Biochemist: The target is a coil containing protein from an unclassified Caudoviricetes virus, possibly just one domain of it: MNNPIYDLDELSITWQRIVSCSKGELSNALYKGVTDKLSSNMVKYLEGYEYDIDELSKSYQRIASVSGSDHKLSKLLLSKISEQL

The starting binder is an antibody Fv: VH: QVQLVQSGAEVKKPGASVKVSCKASGYNFTKDFIHWVRQAPGQGLEWMGETTTLLGITTYNEKFKGKATMTRDTSTSTAYMELSSLRSEDTAVYYCTIEPLFSDDENYWGQGTLVTVSS VL: DIVMTQTPLSLSVTPGQPASISCRSSQSLLEDDGKNLLEWYLQKPGQSPKLLIYKGSLRASGVPDRFSGSGSGTDFTLKISRVEAEDVGVYYCFQKFSATKTFGQGTKLEIK

Here is the predicted structure of the unmutated complex.
């Protein structure tokens, strides 16, 4: 199946929720496992699909608001946006 | 060669607003972060927030939400920060600084703008 | 917010001697790629801050090699192998790991 359950919008919303809310409730290993999988999926989607500026911008705002503008996902989203502008 | 020139010193009364400008020359800031940093007299540095010039999206330090408004105009290579409802504790030097999105080994700082709030 | 704690807050050094400044963060600054999102700045008297070290250990453009950064995670050190008169000022560590970025409180370096 090439149409996953989550799109970029849903992945970035899920990232925002996990990072802001569940950090203290999960073990460090489980938290890292979940965030590594979400990160890998976002990279895969950004490499395999085209997204418009509005989707990329919303995703950037969500990632940067909880993980900062220097986070690898934040930088990747900015890179994709700069390619289109 | 890159220069950030900030607007001049301001003296304001409590309750007023001030808008500080930060103009880049020798540089078109289209793929940068613009940060604003304040320094109260005799105090350390405090990060206030950042704007990505590519999108005009600002991330604020929570302490300054509702106090500061950060914008940019890419056509003039100028960043702005407006402070509202000024109080005496807002007296500080306000710096702008520019950091390229995809380069980590240099950034550029304005000369600072002294804002004095007194009755 | 990530709290950045510098020690000492003040340092008086004889010219030609080494200096060492410590910075401790309340959370790890180590990102997934093995780099630390920590910077060191020098603010000389009457001047704007200037970047010295980025990613914990890399010298910024034009910074003399007598400046070095080391450490990882929560503990970082700035070292000056031989202090010169132009090194006078206040040194700040700065974290870029979280959404709200924070400076340490500063370490003032003076010449004895």
């Amino acid at each position: 199946m090439n149409n996953p359950i989550y799109d970029l919008d849903e992945l970035s919303i899920t990232w925002q929720r996990i990072v802001s809310c569940s950090k203290g409730e999960l073990s460090n290993a489980l938290y890292k496992g979940v965030t590594d999988k979400l990160s890998s999926n976002m990279v895969k989607y950004l490499e395999g699909y085209e997204y418009d500026i509005d989707e990329l911008s919303k995703s950037y705002q969500r990632i940067a608001s909880v993980s900062g503008s220097d986070h690898k996902l934040s930088k990747l989203l900015l890179s994709k946006i700069s390619e289109q502008l | 060669q890159v220069q950030l020139v900030q607007s001049g010193a301001e003296v304001k009364k409590p309750g007023a607003s001030v808008k500080v400008s930060c103009k880049a020359s020798g540089y078109n800031f289209t793929k940068d972060f613009i940060h604003w940093v304040r320094q109260a007299p005799g105090q350390g540095l405090e990060w206030m927030g950042e704007t990505t010039t590519l999108l005009g999206i600002t991330t604020y330090n929570e302490k300054f939400k509702g106090k500061a408004t950060m914008t940019r105009d890419t056509s003039t290579s100028t960043a702005y920060m407006e402070l509202s409802s000024l109080r005496s504790e807002d007296t500080a030097v306000y710096y702008c600084t520019i950091e390229p999105l995809f380069s980590d080994d240099e950034n550029y700082w304005g000369q600072g703008t002294l804002v004095t709030v007194s009755s | 917010d990530i709290v950045m704690t510098q020690t000492p807050l003040s340092l008086s050094v004889t010219p030609g001697q080494p200096a060492s400044i410590s910075c401790r963060s309340s959370q790890s600054l180590l990102e997934d790629d093995g780099k630390n999102l920590l910077e060191w700045y020098l603010q000389k008297p009457g001047q704007s801050p200037k970047l010295l070290i980025y990613k914990g250990s890399l010298r910024a453009s034009g910074v003399p090699d007598r400046f070095s950064g080391s450490g990882s995670g929560t503990d970082f050190t700035l070292k000056i192998s031989r202090v010169e008169a132009e090194d006078v000022g206040v040194y700040y560590c700065f974290q870029k790991f979280s959404a709200t970025k924070t400076f340490g409180q500063g370490t003032k370096l003076e010449i004895k």

Where does it sit?

Structural biologist: On a helical surface including Y60, K75, L78, I81 and S82, and on the loop from G68 to H71. Target residues have no prefix, while H: and L: mark the binder's heavy and light chains, each numbered sequentially. All structures and binding effects here are computational predictions, not experimental measurements.

Biochemist: The first step pairs H:I57T with H:L101P. What happens?

Structural biologist: H:I57, in CDR-H2, lies against Y60 and Q61. H:L101, in CDR-H3, touches L78 and hydrogen-bonds to K75 through its backbone. The pair is predicted to be severely damaging, and no reliable binding arrangement emerges. Proline may disrupt that backbone bond and threonine offers less nonpolar surface, but their effects cannot be separated.

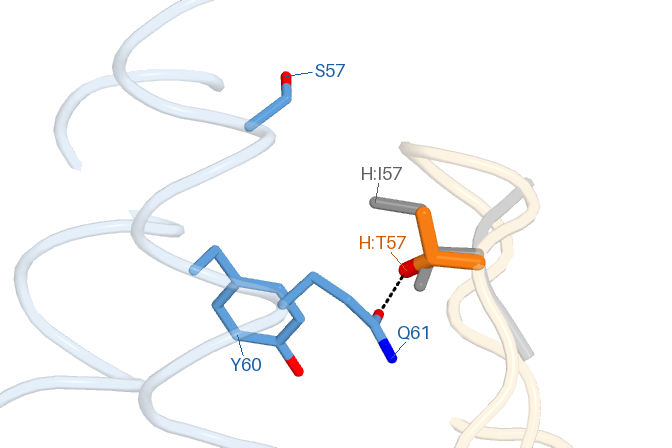
H:I57T near S57, Y60 and Q61, with the old side chain gray, the new one orange and target residues blue. Dashes in these pictures mark polar contacts in a single prediction; only those that persist from model to model count as bonds in the text.

Biochemist: What about H:L54Y with H:L55Y?

Structural biologist: In CDR-H2, H:L54 meets I81, S82 and L85, and H:L55 meets Y60 and I81. This step is predicted to be deleterious. H:Y54 retains only L85, while H:Y55 leaves Y60 for I53, I81 and L85, hydrogen-bonding to the I81 backbone. Together the rings seem to fit these helices less well than the leucines.

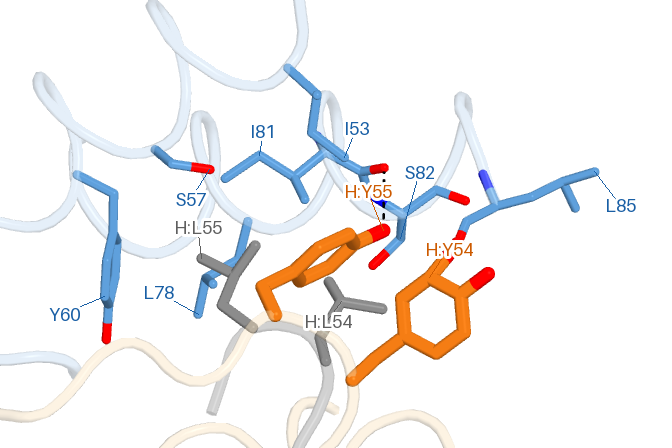
H:L54Y and H:L55Y with I53, Y60, I81, S82 and L85.

Biochemist: And H:L101I alone?

Structural biologist: The leucine has that L78 contact and backbone bond to K75. Isoleucine is predicted to be beneficial, so it enters the running best. It keeps both interactions and also rests against K75, while H:L54 now reaches L78. Branching nearer the backbone may make for a snugger fit.

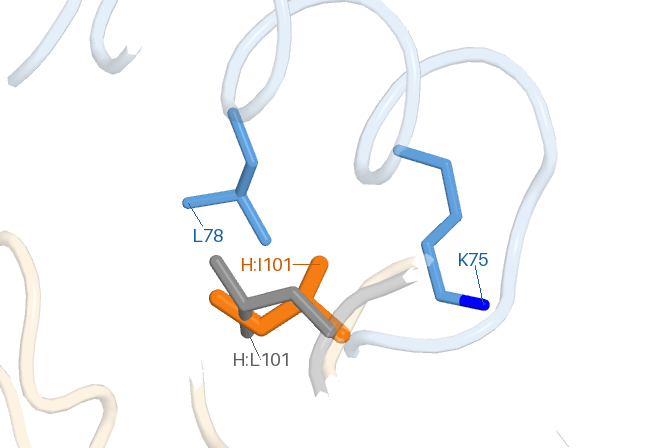
H:L101I beside K75 and L78.

Biochemist: How does that design take H:I57L plus L:A99Y?

Structural biologist: H:I57 covers Y60 and Q61, and L:A99, in CDR-L3, touches S65. The combination is predicted to be damaging. Leucine keeps the same partners and tyrosine adds V66 to S65, so the contacts don't explain the loss.

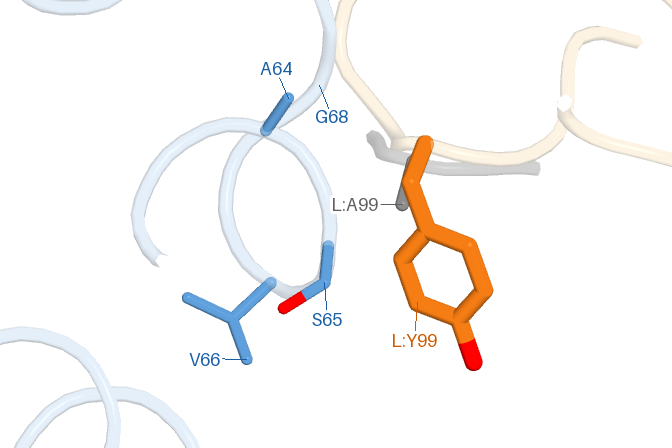
L:A99Y near A64, S65, V66 and G68.

Biochemist: What does L:E31Y do?

Structural biologist: This CDR-L1 glutamate only grazes D70, H71 and K72. The edit is predicted to be neutral and is not kept. Tyrosine settles against H71 and K72 and hydrogen-bonds to the K72 backbone, but the extra contact brings no clear benefit.

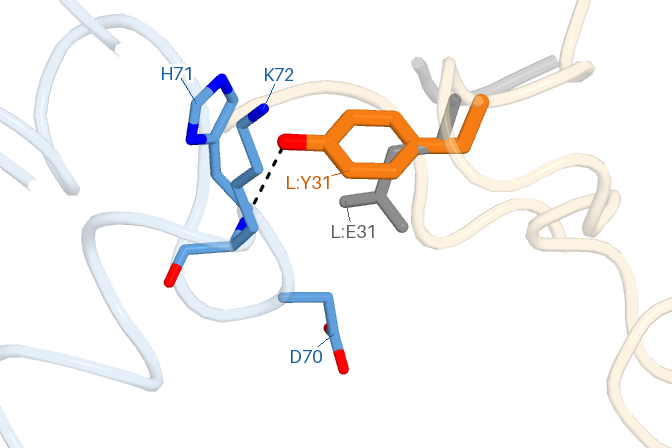
L:E31Y alongside D70, H71 and K72.

Biochemist: And H:T52Y?

Structural biologist: H:T52, in CDR-H2, sits against Y60. Tyrosine here is predicted to be strongly deleterious. It meets L78 instead, while H:L54 loses L78 and S82, and H:F33 in CDR-H1 loses K75. The ring probably crowds its neighbors off the helix.

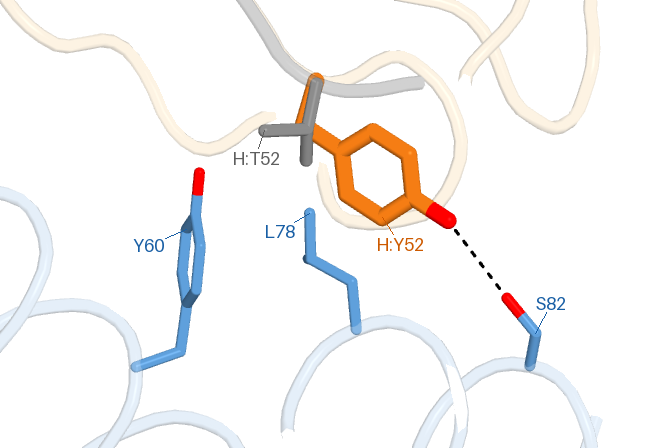
H:T52Y among Y60, L78 and S82.

Biochemist: How about L:L37K?

Structural biologist: The CDR-L1 leucine rests on D70. Lysine is predicted to be tolerated, leaving the running best unchanged. It forms a salt bridge with D70 and a hydrogen bond to its backbone, but L:K101 loses its own bridge to D70. One lysine apparently just replaces another.

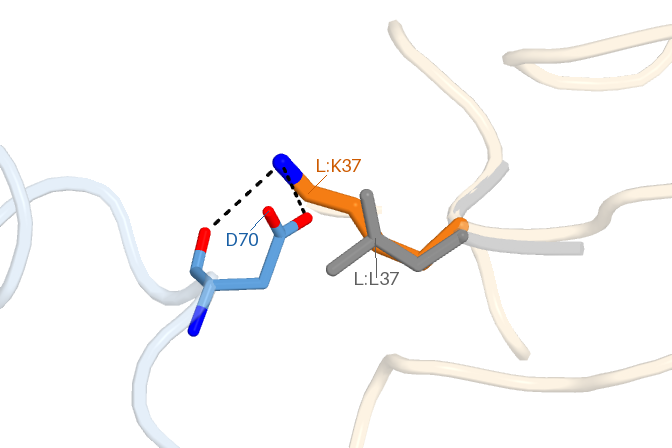
L:L37K next to D70.

Biochemist: What follows from H:E50K with L:K96F?

Structural biologist: H:E50, in CDR-H2, hydrogen-bonds to S69, though its negative charge is close to D70. L:K96, in CDR-L3, contacts D70 and forms a salt bridge with it. The step is predicted to be severely damaging, with no dependable placement on the target. Replacing both of these polar partners probably unsettles the loop's anchoring, though neither edit can be blamed individually.

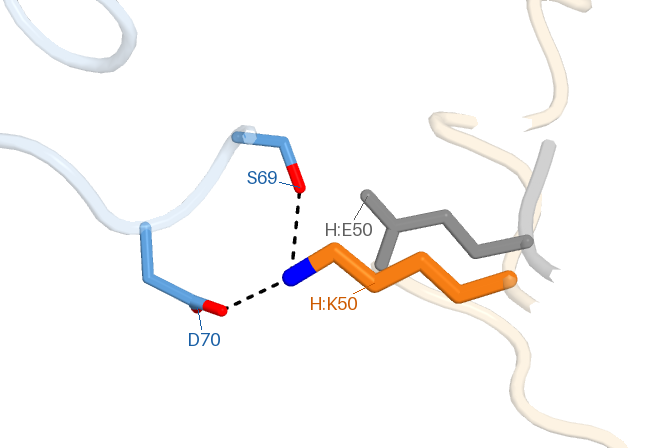
H:E50K near S69 and D70.

Biochemist: And L:A99P?

Structural biologist: Alanine touches only S65. Proline is predicted to be advantageous and joins H:L101I in the running best. It lies along S65, V66, S67 and G68, where the helix gives way to the loop. Its compact ring likely matches that contour, and may also stiffen CDR-L3.

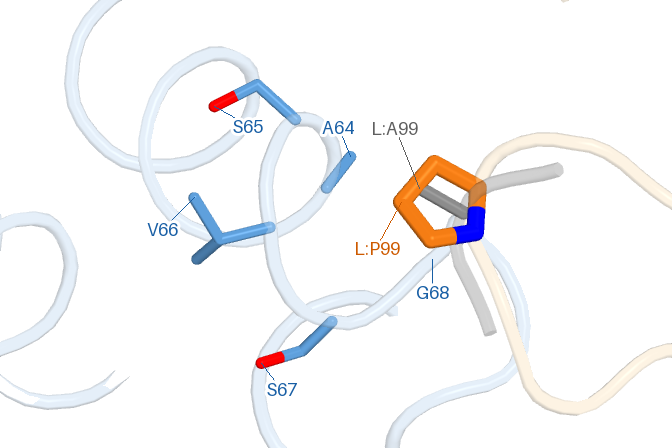
L:A99P with S65, V66, S67 and G68.

Biochemist: What comes of H:I57R?

Structural biologist: Isoleucine is in contact with Y60 and Q61. The edit is predicted to be deleterious. Arginine stays on Q61 and hydrogen-bonds to it, but leaves Y60. The polar bond seemingly cannot make up for isoleucine's particular fit.

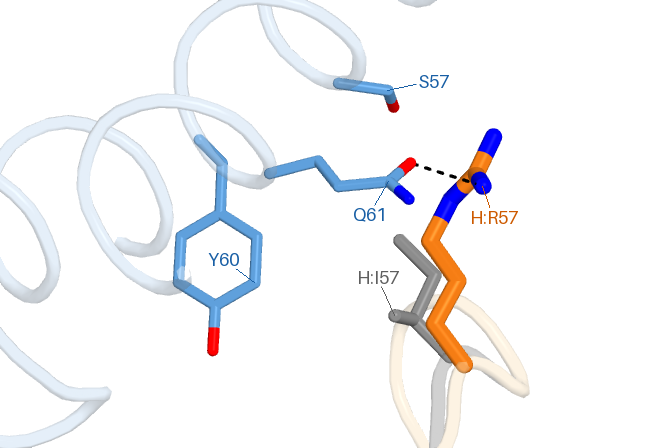
H:I57R near S57, Y60 and Q61.

Biochemist: Suppose H:E50S accompanies L:E31Y?

Structural biologist: H:E50 hydrogen-bonds to S69, and L:E31 now does so to the K72 backbone. Together the edits are predicted to be damaging. Serine makes no lasting target contact, whereas tyrosine keeps the K72 bond, adds one to H71 and rests on both. Since L:E31Y was neutral in an earlier design, losing the S69 bond is the likelier cause.

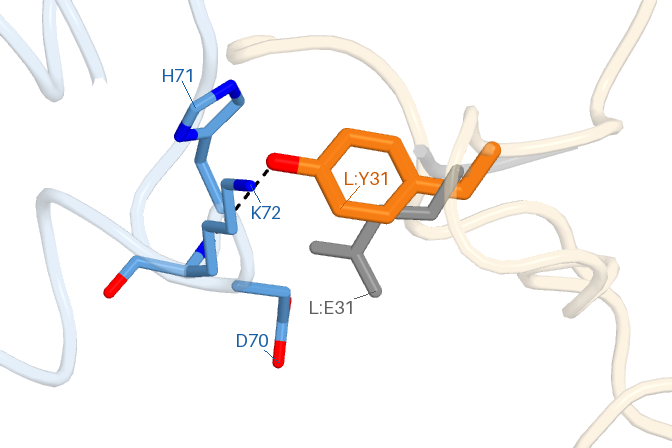
L:E31Y with D70, H71 and K72.

Biochemist: And H:T52W with H:L54I?

Structural biologist: Here H:T52 just brushes Y60, and H:L54 spans L78, I81, S82 and L85. This pairing is predicted to be strongly deleterious. Tryptophan occupies L78 and I81, isoleucine keeps only S82 and L85, and both H:F33 and H:I101 lose K75. That resembles the apparent crowding with H:T52Y, although H:L54I may contribute.

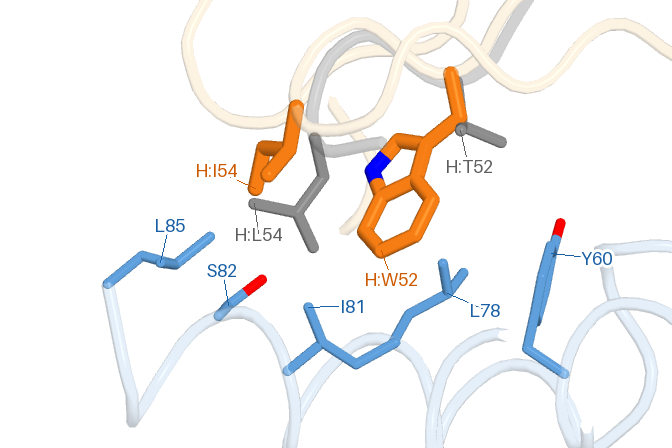
H:T52W and H:L54I with Y60, L78, I81, S82 and L85.

Biochemist: What about H:T52V with H:E99T?

Structural biologist: H:T52 makes little contact with Y60, and H:E99, in CDR-H3, holds a negative charge near D70. The step is predicted to be beneficial, and both edits pass into the running best. Valine fits against Y60 and L78, while H:T99 has no stable target contact. H:F33 and H:I101 lose K75 here too, so that loss need not be costly. Valine adds nonpolar surface at threonine's size, and removing the glutamate may ease repulsion, but the credit cannot be divided.

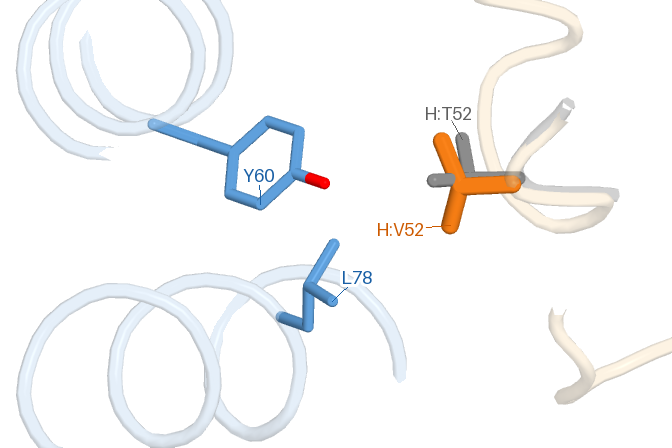
H:T52V beside Y60 and L78.

Biochemist: How does L:P99N fare?

Structural biologist: Proline follows the stretch from S65 to G68. Asparagine is predicted to be damaging. It hydrogen-bonds to the S65 backbone but touches only that residue, suggesting that proline's broader fit is worth more.

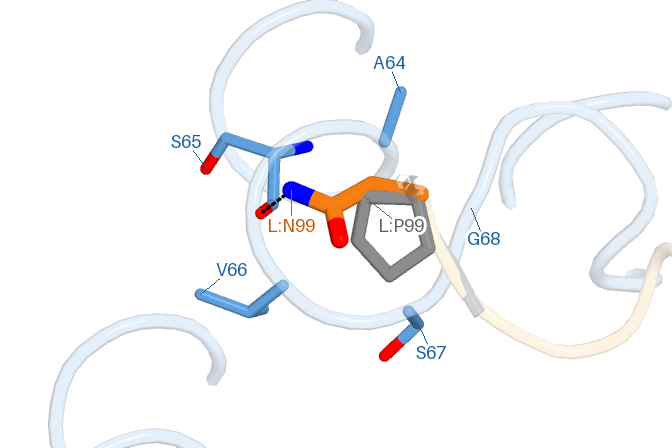
L:P99N near S65, V66, S67 and G68.

Biochemist: And L:E31Y with L:P99S?

Structural biologist: L:E31 bonds to the K72 backbone, and L:P99 covers S65 through G68. These edits are predicted to be deleterious together. Tyrosine preserves the K72 bond and lies on H71 and K72. Serine, like asparagine, retreats to S65 and bonds to its backbone. Elsewhere, H:D104 loses a salt bridge with K75 and L:L37 leaves D70. Giving up proline is the more plausible cause, judging by the earlier single edits.

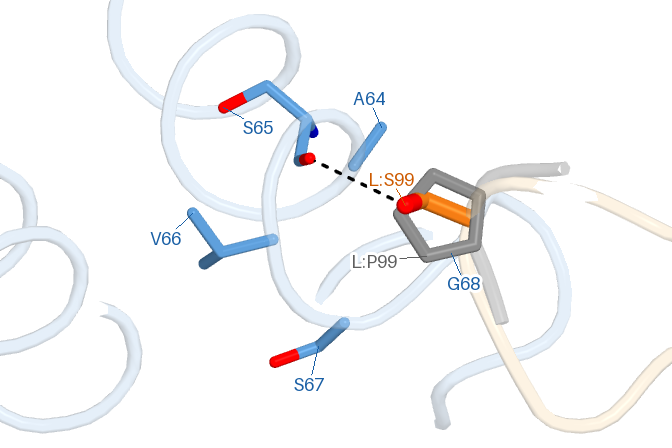
L:P99S near S65, V66, S67 and G68.

Biochemist: What happens with H:L54H and H:D104Y?

Structural biologist: H:L54 now rests on L78 and S82, and H:D104, in CDR-H3, has the salt bridge with K75. The combination is predicted to be damaging. Histidine adds I81, L85 and a hydrogen bond to the L78 backbone, while tyrosine reduces the salt bridge to a hydrogen bond. Either the lost charge pair or a polar ring on a nonpolar patch could be responsible.

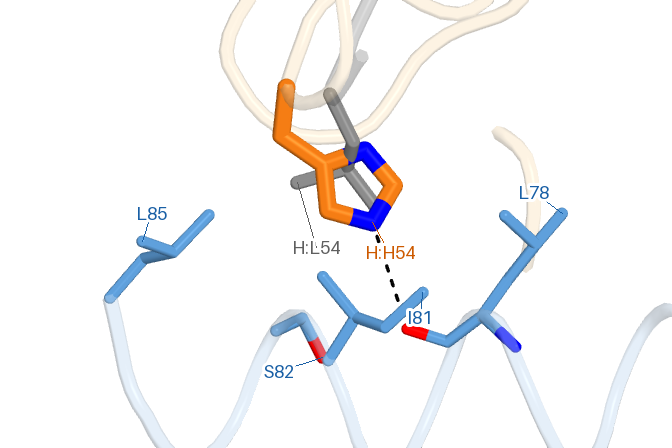
H:L54H with L78, I81, S82 and L85.

Biochemist: Which design is best overall?

Structural biologist: The one carrying H:T52V, H:E99T, H:L101I and L:A99P. It is predicted to bind far better than the start, and its interface is modelled with confidence.

Its sequence is: VH: QVQLVQSGAEVKKPGASVKVSCKASGYNFTKDFIHWVRQAPGQGLEWMGETVTLLGITTYNEKFKGKATMTRDTSTSTAYMELSSLRSEDTAVYYCTITPIFSDDENYWGQGTLVTVSS VL: DIVMTQTPLSLSVTPGQPASISCRSSQSLLEDDGKNLLEWYLQKPGQSPKLLIYKGSLRASGVPDRFSGSGSGTDFTLKISRVEAEDVGVYYCFQKFSPTKTFGQGTKLEIK

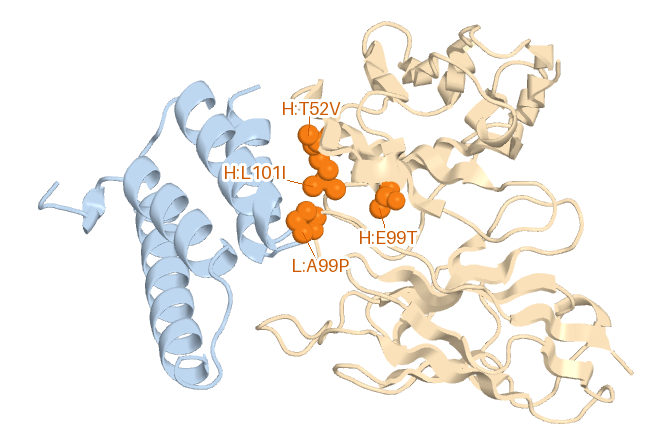
The whole final complex, with the target pale blue, the binder pale orange and side chains that differ from the start as orange spheres.

Biochemist: So what does this target want from a binder?

Structural biologist: On the helical patch around Y60, L78 and I81, the predictions favor moderately sized aliphatic side chains: H:V52, H:L54, H:L55 and H:I101, with H:I57 beside Q61. H:F33 and H:F102 also cover L78. Along S65 to G68, they favor proline at L:99.

The polar partners in the favored design are H:E50 and L:K101 for S69, L:K96 and L:K101 for D70, and H:D104 and the H:I101 backbone for K75. H:99 is uncharged, though that edit was never assessed alone.

The predictions argue against large rings at H:52, paired tyrosines at H:54 and H:55, arginine at H:57, small polar replacements for L:P99, and stripping the polar partners from S69 and D70. Another lysine near D70 or a tyrosine at L:31 offers no expected gain. Across this site, they favor a close match in shape over simply adding bulk or hydrogen bonds.